# A nanobody on a helical face of Pal

An arginine, with a long, partly greasy stem and a charged tip, stands out from a helix of the bacterial peptidoglycan-associated lipoprotein Pal. This helix, with a neighbouring strand, forms the site for a nanobody that is mutated here one variant at a time. Every structure and binding outcome described is a computational prediction, not a measurement.

Pal sequence: MGDAFFDLDRSDIRDDAKAAVQKDADWLKRWTSTKVMIEGHCDERGTAEYNLALGERRAQAVRDYLVSLGVAAARVQTVSKGKEQPFCDDKNESCWQQNRRGHFVITAK

Starting nanobody: DVQLVESGGGLVQPGGSLRLSCAASESYIIGYAMAWYRQGPGEQRELVAVITSTGKTGYADSVKGRFTISRDNAKNMVYLLMSNLRPEDTAVYYCNRFDEGPWGQGTQVTVSS

In silico complex, binder last:
């Protein structure tokens, strides 16, 4: 399952993320009993409350795109992690890009 | 038509409490992160509190421990319980979906002795 990456302060789905989510959707349609949690993540910049809400917007954007590709909404849950669970702790763009993502977690087989 | 109506503001003494209400149009808040903002005289509007569609909350440092955001999706209501109010909390308070407009009229909170 590939993750969907975002630009700073954005929750719109980038073209590269559309391709990644299409592959994820194909996998979910093949394995029809599976369910997924989409975790919305942000980089460290900005306040915690801002990033809590932004993370939710990111997770919902990914979920909505999955649904548009034919994945049943009941199979997809969302949660915001804000900036509280970073993938990378360095203070540079390469690291910040890693933190700006919708992260797929399989929650049922 | 009007999507949100804020109410519950008023004049209160320092240390006092108020509960703000945000009455939304049918289905306006379901599935959305909701936020309270405030704007003091001559200031920019600032984010005060957020509640996600799943009920997780976040607060600006200046109000943490004193303010509580909540929502009632069945009634299309969002609330801000403000306690231990300070003169610095004086502002017009606005409710909306996170990072969206348009803005309602807001509700004035004035903290003065």
């Amino acid at each position: 399952m590939g993750d969907a990456f975002f630009d700073l302060d954005r929750s719109d789905i980038r073209d590269d993320a559309k391709a990644a989510v299409q592959k994820d959707a194909d996998w979910l349609k093949r394995w029809t009993s599976t369910k997924v949690m989409i975790e919305g993540h942000c980089d460290e910049r900005g306040t915690a409350e801002y990033n809590l809400a932004l993370g939710e917007r990111r997770a919902q954007a990914v979920r909505d795109y999955l649904v548009s590709l034919g994945v049943a909404a009941a199979r997809v849950q969302t949660v915001s992690k804000g900036k509280e669970q970073p993938f990378c702790d360095d203070k540079n763009e390469s690291c910040w890009q890693q933190n700006r993502r919708g992260h797929f977690v399989i929650t049922a087989k | 038509d009007v999507q949100l109506v804020e109410s519950g503001g008023g004049l209160v003494q320092p240390g006092g409490s108020l509960r703000l209400s945000c009455a939304a149009s049918e289905s306006y808040i379901i599935g959305y992160a909701m936020a309270w903002y405030r704007q003091g005289p001559g200031e920019q509007r600032e984010l005060v509190a957020v509640i996600t569609s799943t009920g997780k909350t976040g607060y600006a440092d200046s109000v943490k421990g004193r303010f509580t955001i909540s929502r009632d999706n069945a009634k299309n209501m969002v609330y801000l319980l403000m306690s231990n109010l300070r003169p610095e909390d004086t502002a017009v308070y606005y409710c909306n979906r996170f990072d969206e407009g348009p803005w309602g009229q807001g509700t004035q909170v004035t903290v003065s002795s």

Numbering runs sequentially along each chain and follows no antibody scheme. At the outset, nanobody framework residue Leu47 lies against Pal Glu49 and Tyr50, CDR2 covers Pal Leu52, Ala53 and Glu56, and CDR3 reaches the arginine, Pal Arg57. Each variant is built on and compared with the reference, the best design so far.

## Thr54 to Tyr

Nanobody Thr54, in CDR2, only grazes Pal Glu56 and Thr78. With tyrosine here, predicted affinity rises. The new residue rests on Pal Val79 and hydrogen-bonds to the backbone of Pal Ser80. Reaching this strand apparently outweighs the loss of hydrogen bonds from nanobody Ser53 to Pal Gln60 and nanobody Lys56 to Pal Ser80. This variant becomes the reference.

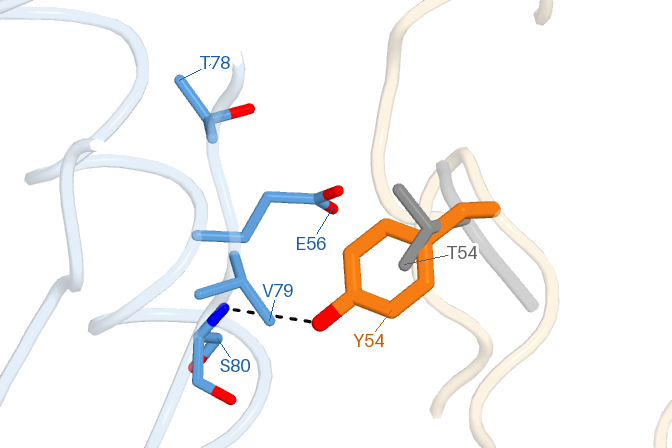
Thr54 to Tyr near Pal Glu56, Thr78, Val79 and Ser80, with the old side chain gray, the new one orange and target residues blue. Each close-up shows one of several predicted models, with close polar atoms joined by dashes; a bond that most other predictions lack is treated as absent in the text.

## Thr52 to Ser and Phe98 to Leu

Nanobody Thr52, in CDR2, sits against Pal Leu52 and Glu56. In CDR3, Phe98 covers Pal Tyr50, Ala53 and Leu54, and its backbone hydrogen-bonds to Pal Arg57. Predicted affinity falls sharply for the pair, and no reliable binding arrangement emerges. Both mutations remove nonpolar surface, but their effects cannot be separated here.

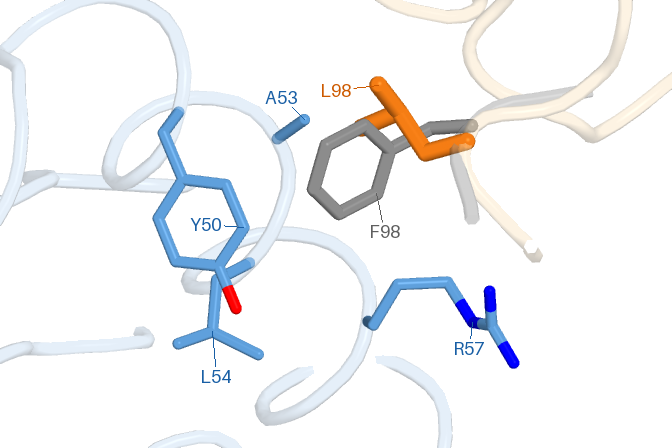
Phe98 to Leu, laid onto the earlier pose, beside Pal Tyr50, Ala53, Leu54 and Arg57.

## Thr52 to His and Tyr59 to Ile

This variant replaces nanobody Thr52, which meets Pal Leu52 and Glu56, and CDR2 residue Tyr59, which brushes Pal Glu49. A large fall in predicted affinity follows, and the nanobody's placement becomes uncertain. A polar ring may fit poorly against the helix, though either mutation could be responsible.

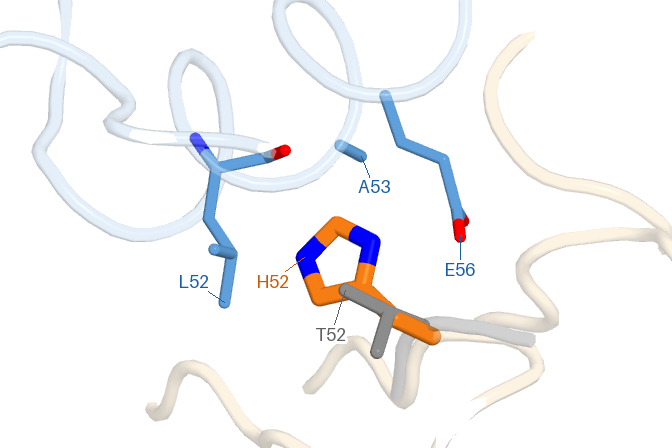
Thr52 to His, laid onto the earlier pose, beside Pal Leu52, Ala53 and Glu56.

## Thr52 to Leu and Asp99 to Met

Nanobody Thr52, against Pal Leu52 and Glu56, changes together with CDR3 residue Asp99, which hardly reaches Pal Arg57. Predicted affinity rises substantially. The leucine keeps threonine's partners and adds Pal Ala53, the methionine lies along Pal Tyr50 and Arg57, and nanobody Val50 gains contact with Pal Glu49. Both new side chains plausibly bury more nonpolar surface, so neither can take sole credit. Both join Tyr54 in the new reference.

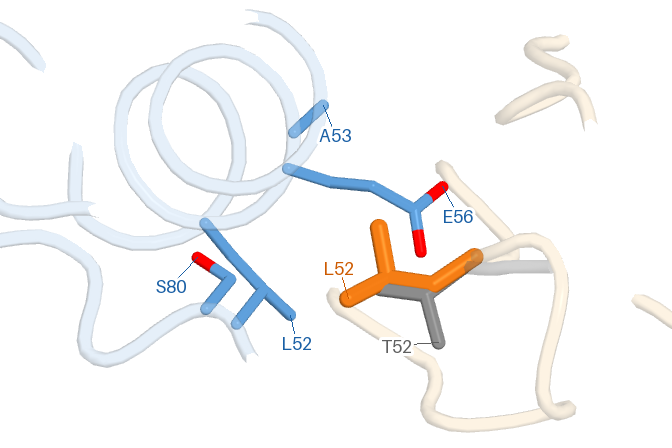
Thr52 to Leu among Pal Leu52, Ala53, Glu56 and Ser80.

## Leu52 to Phe and Tyr59 to Asn

Nanobody Leu52 now nestles against Pal Leu52, Ala53 and Glu56, while Tyr59 skims Pal Glu49. With phenylalanine and asparagine in their places, predicted affinity falls steeply and the model settles on no clear complex. The ring may be too bulky, although the asparagine could also contribute.

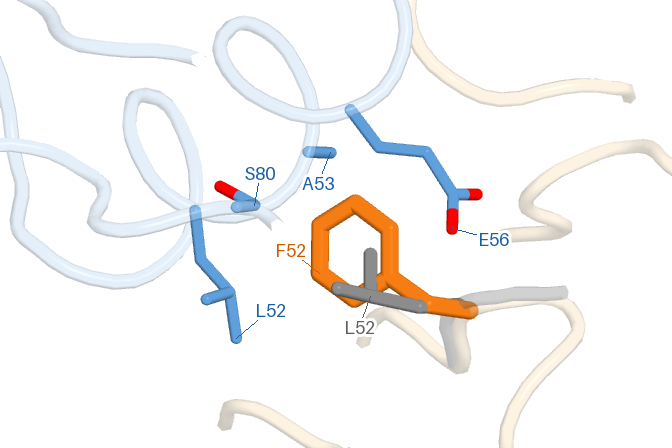
Leu52 to Phe, laid onto the earlier pose, near Pal Leu52, Ala53, Glu56 and Ser80.

## Leu52 to Met and Glu100 to Lys

Here nanobody Leu52, on Pal Leu52, Ala53 and Glu56, is mutated alongside CDR3 residue Glu100, which forms a salt bridge with Pal Arg57. Predicted affinity falls a long way, leaving the binding geometry undefined. Lysine could repel the arginine, and flexible methionine may fit less snugly than leucine.

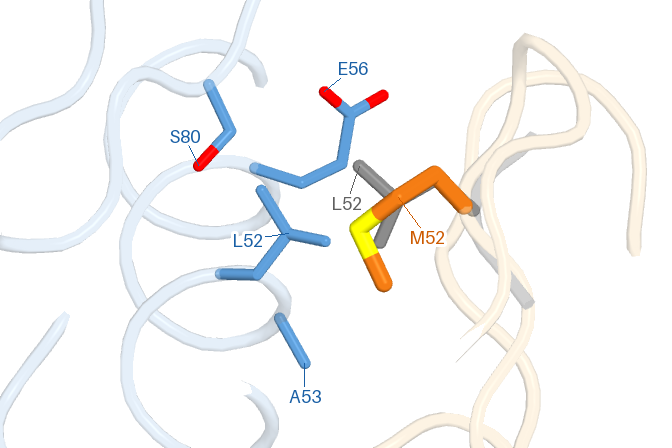
Leu52 to Met near Pal Leu52, Ala53, Glu56 and Ser80.

## Leu52 to Val

Valine shortens the nanobody side chain that spans Pal Leu52, Ala53 and Glu56. Predicted affinity falls. Like the original threonine, valine touches Pal Leu52 and Glu56 but misses Ala53, suggesting that leucine's extra reach is useful.

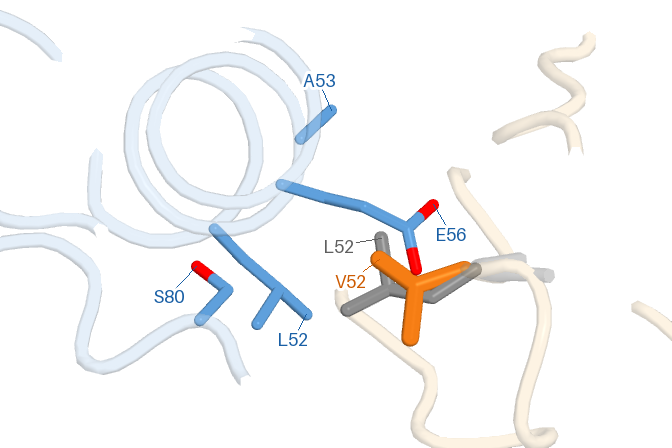
Leu52 to Val among Pal Leu52, Ala53, Glu56 and Ser80.

## Phe98 to Ile

In the current reference, nanobody Phe98 contacts Pal Tyr50, Ala53, Leu54 and Arg57, with a backbone hydrogen bond to the arginine. On mutation to isoleucine, predicted affinity falls markedly. Everything persists except the contact with Pal Tyr50. A broad, flat ring probably covers this patch better than a branched chain.

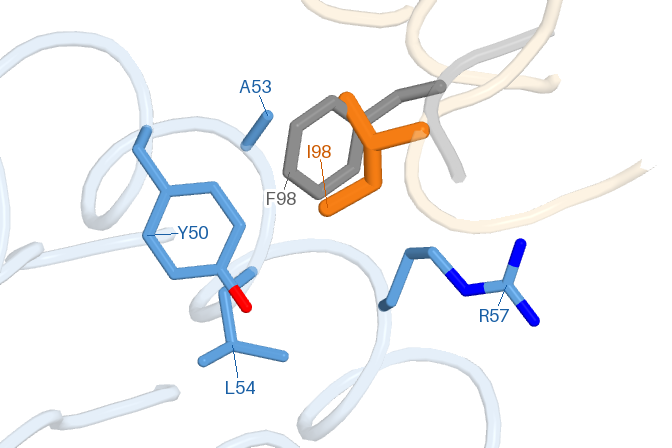
Phe98 to Ile beside Pal Tyr50, Ala53, Leu54 and Arg57.

## Ser53 to Asp

Nanobody Ser53, in CDR2, hydrogen-bonds to Pal Glu56 through both backbone and side chain. Aspartate brings a large fall in predicted affinity. It merely grazes Pal Gln60, and the bonds to Pal Glu56 vanish, as does the one from the backbone of nanobody Ala33. Replacing a hydroxyl donor with a negative charge likely repels the glutamate.

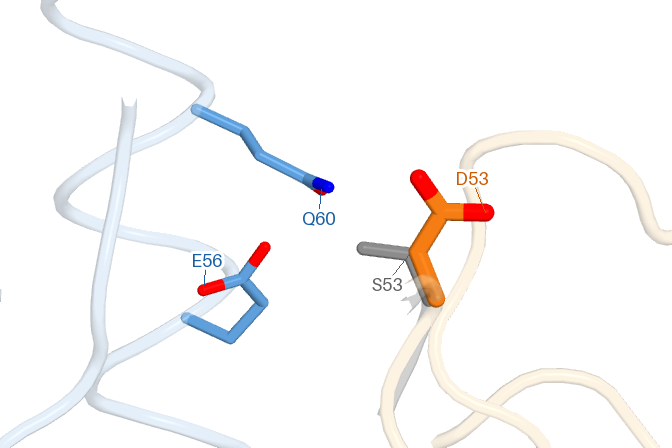
Ser53 to Asp near Pal Glu56 and Gln60.

## Tyr59 to Trp and Glu100 to Arg

Nanobody Tyr59 lightly touches Pal Glu49, and Glu100 pairs with Pal Arg57. When both change, predicted affinity falls heavily. Tryptophan remains at the margin of Pal Glu49, while the new arginine scarcely meets Pal Arg57. The lost salt bridge is the likelier cause, though it is not tested alone.

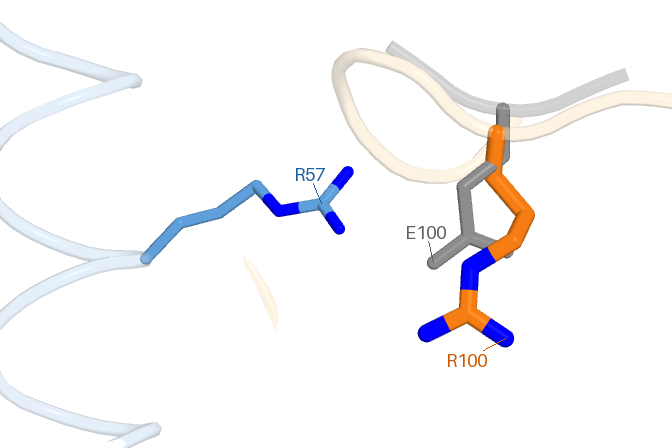
Glu100 to Arg beside Pal Arg57.

## Leu52 to Glu and Ser53 to Leu

These nanobody neighbours both engage Pal Glu56: Leu52 by packing, which extends to Pal Leu52 and Ala53, and Ser53 by hydrogen bonding. Predicted affinity falls sharply, with no dependable placement on Pal. An acid near Pal Glu56 and the loss of serine's hydroxyl are each plausible causes.

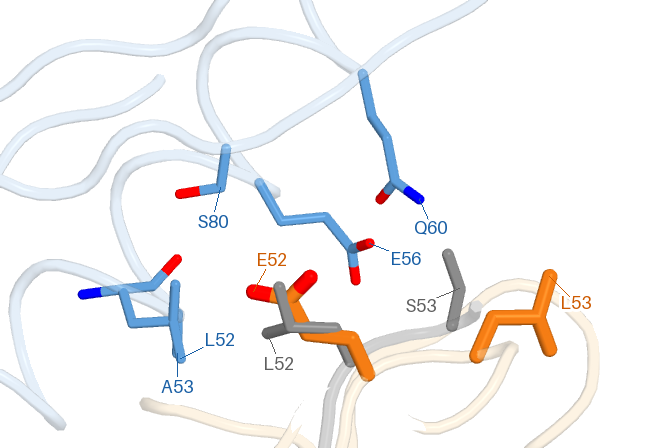
Leu52 to Glu and Ser53 to Leu, laid onto the earlier pose, near Pal Leu52, Ala53, Glu56, Gln60 and Ser80.

## Phe98 to Leu

Leucine alone now replaces the nanobody ring that covers Pal Tyr50, Ala53, Leu54 and Arg57. The fall in predicted affinity is large. Leucine touches the same residues, but its backbone no longer hydrogen-bonds to Pal Arg57. Nanobody Met99 also leaves that arginine, while Glu100 packs against it. As with isoleucine, nonpolar character without the ring's shape seems insufficient.

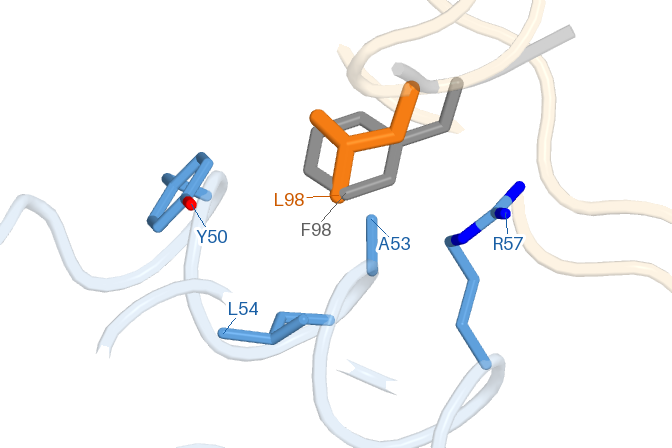
Phe98 to Leu beside Pal Tyr50, Ala53, Leu54 and Arg57.

## Leu52 to Ala

Alanine trims nanobody Leu52, which rests on Pal Leu52, Ala53 and Glu56, to a methyl group. Predicted affinity falls far, and no convincing complex forms in the model. So short a side chain presumably leaves a gap against the helix.

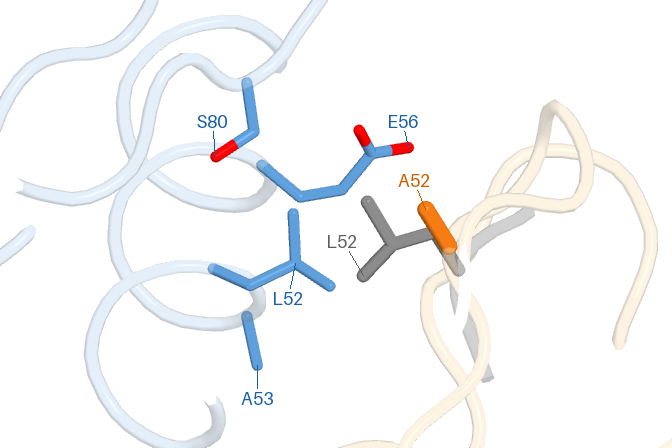
Leu52 to Ala near Pal Leu52, Ala53, Glu56 and Ser80.

## Leu52 to Tyr

Tyrosine puts a ring where nanobody Leu52 meets Pal Leu52, Ala53 and Glu56. Predicted affinity falls drastically, and the nanobody's position is unresolved. Together with the alanine result, this suggests a space that can be overfilled as well as underfilled.

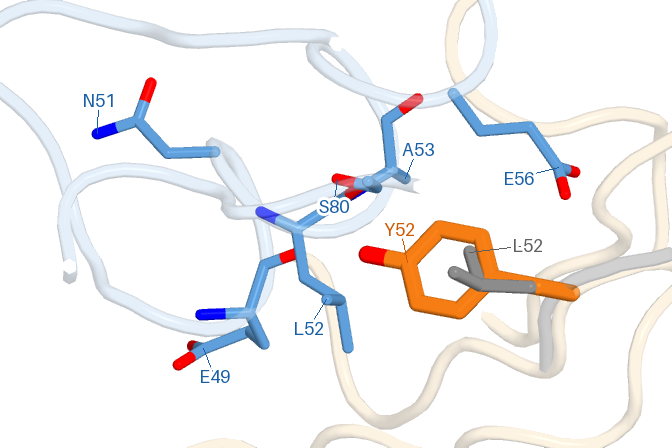
Leu52 to Tyr, laid onto the earlier pose, near Pal Glu49, Asn51, Leu52, Ala53, Glu56 and Ser80.

## Phe98 to Asp

An acid replaces nanobody Phe98, which lies across Pal Tyr50, Ala53, Leu54 and Arg57. Predicted affinity falls steeply. Aspartate forms a salt bridge with Pal Arg57, while nanobody Glu100 loses its own and Met99 moves onto Pal Ala53 and Leu54. Nanobody Ala33 loses its bond to Pal Glu56, and nanobody Leu52 its contact with Pal Ala53. The relocated charge pair apparently cannot make up for the ring.

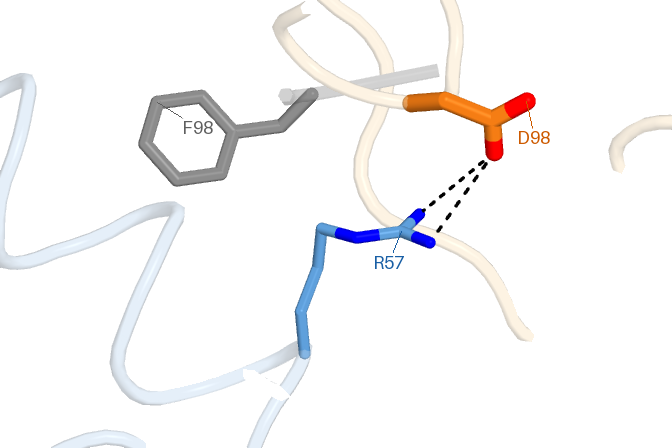
Phe98 to Asp beside Pal Arg57, with the old binder laid onto the new pose.

## Leu52 to Ser and Tyr54 to Arg

Nanobody Leu52 contacts Pal Leu52, Ala53 and Glu56, while Tyr54 holds Pal Val79 and the Ser80 backbone. With both mutated, predicted affinity falls greatly and no trustworthy arrangement is found. The grip on helix and strand may both suffer, but the pair cannot show how much each matters.

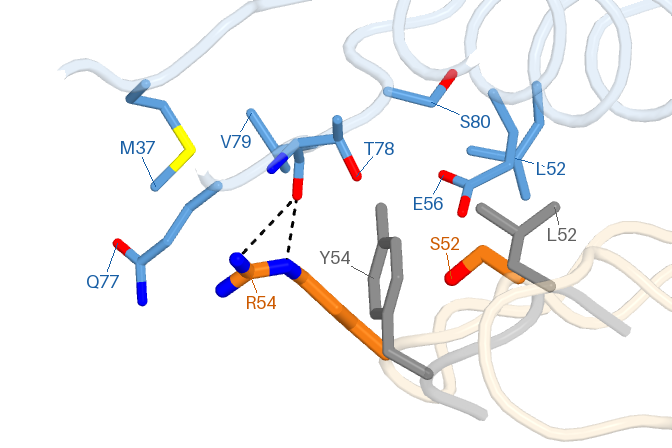
Leu52 to Ser and Tyr54 to Arg near Pal Met37, Leu52, Glu56, Gln77, Thr78, Val79 and Ser80.

## Lys56 to Arg

Nanobody Lys56, in CDR2, leans on Pal Leu52. With arginine, predicted affinity is essentially unchanged. The contact survives and a salt bridge to Pal Glu84 appears, perhaps too exposed to water to add much. The reference keeps lysine.

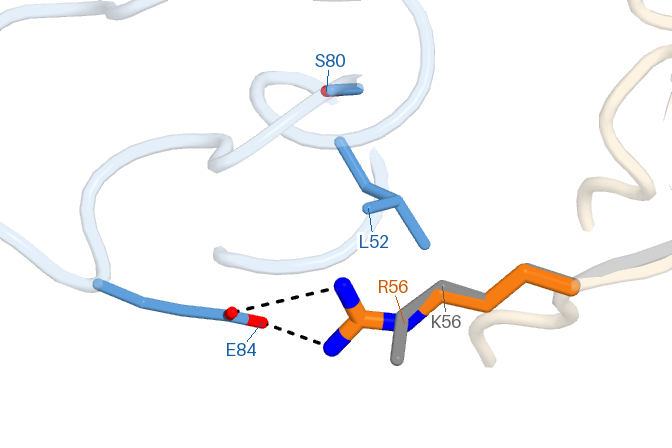
Lys56 to Arg near Pal Leu52, Ser80 and Glu84.

## Leu52 to Ser

Serine alone replaces nanobody Leu52 at its contact with Pal Leu52, Ala53 and Glu56. Predicted affinity falls sharply, and the model cannot place the nanobody reliably. Small and polar, serine probably leaves the patch unfilled. This mutation could by itself account for the fall seen when it accompanies Tyr54 to Arg.

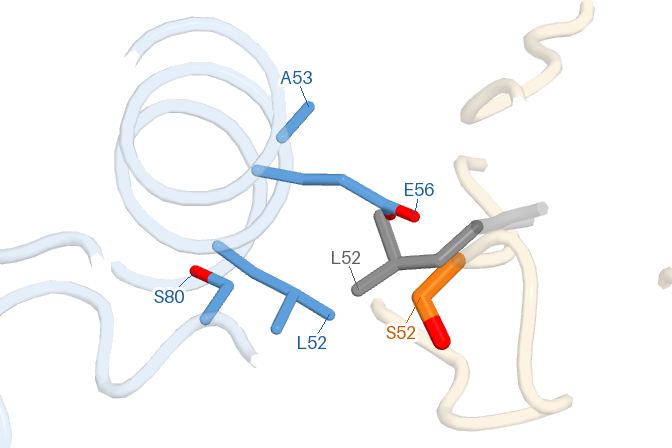
Leu52 to Ser near Pal Leu52, Ala53, Glu56 and Ser80.

## What Pal asks of a binder

The best design carries Thr52 to Leu, Thr54 to Tyr and Asp99 to Met. Its predicted affinity is far above that of the starting nanobody, and its interface is modelled with confidence.

Final nanobody: DVQLVESGGGLVQPGGSLRLSCAASESYIIGYAMAWYRQGPGEQRELVAVILSYGKTGYADSVKGRFTISRDNAKNMVYLLMSNLRPEDTAVYYCNRFMEGPWGQGTQVTVSS

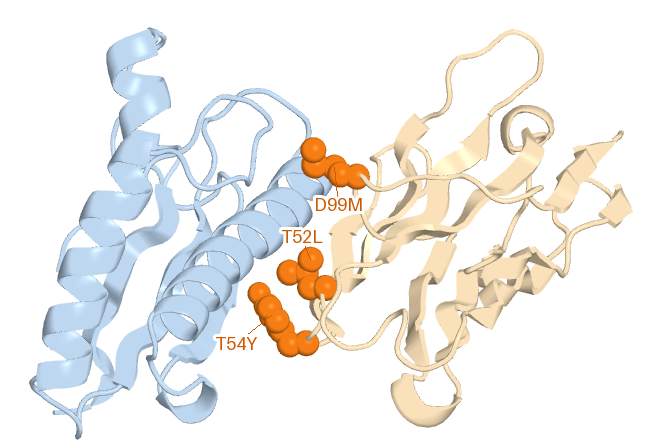
The final complex, with Pal pale blue, the nanobody pale orange and side chains that differ from the start as orange spheres.

The predictions favor closely fitted nonpolar side chains on the helix: leucine at nanobody position 52, over Pal Leu52, Ala53 and Glu56, and phenylalanine at 98, over Pal Tyr50, Ala53, Leu54 and Arg57. Tyrosine at 54 extends the interface to the strand. Methionine at 99 adds packing, though its benefit is never isolated.

Around this core, they favor a small hydrogen-bond donor at 53 for Pal Glu56 and, less certainly, an acid at 100 for Pal Arg57. Position 56 accepts lysine or arginine. Throughout the final model, nanobody Leu47 and Val50 provide supporting packing, while the backbones of Gly31 and Ala33 bond to Pal Gln60 and Glu56, respectively.

The predictions argue against shrinking position 52 or giving it a bulky ring, against replacing the ring at 98 with a branched chain or an acid, and against placing like charges beside Pal Glu56 or, probably, Arg57.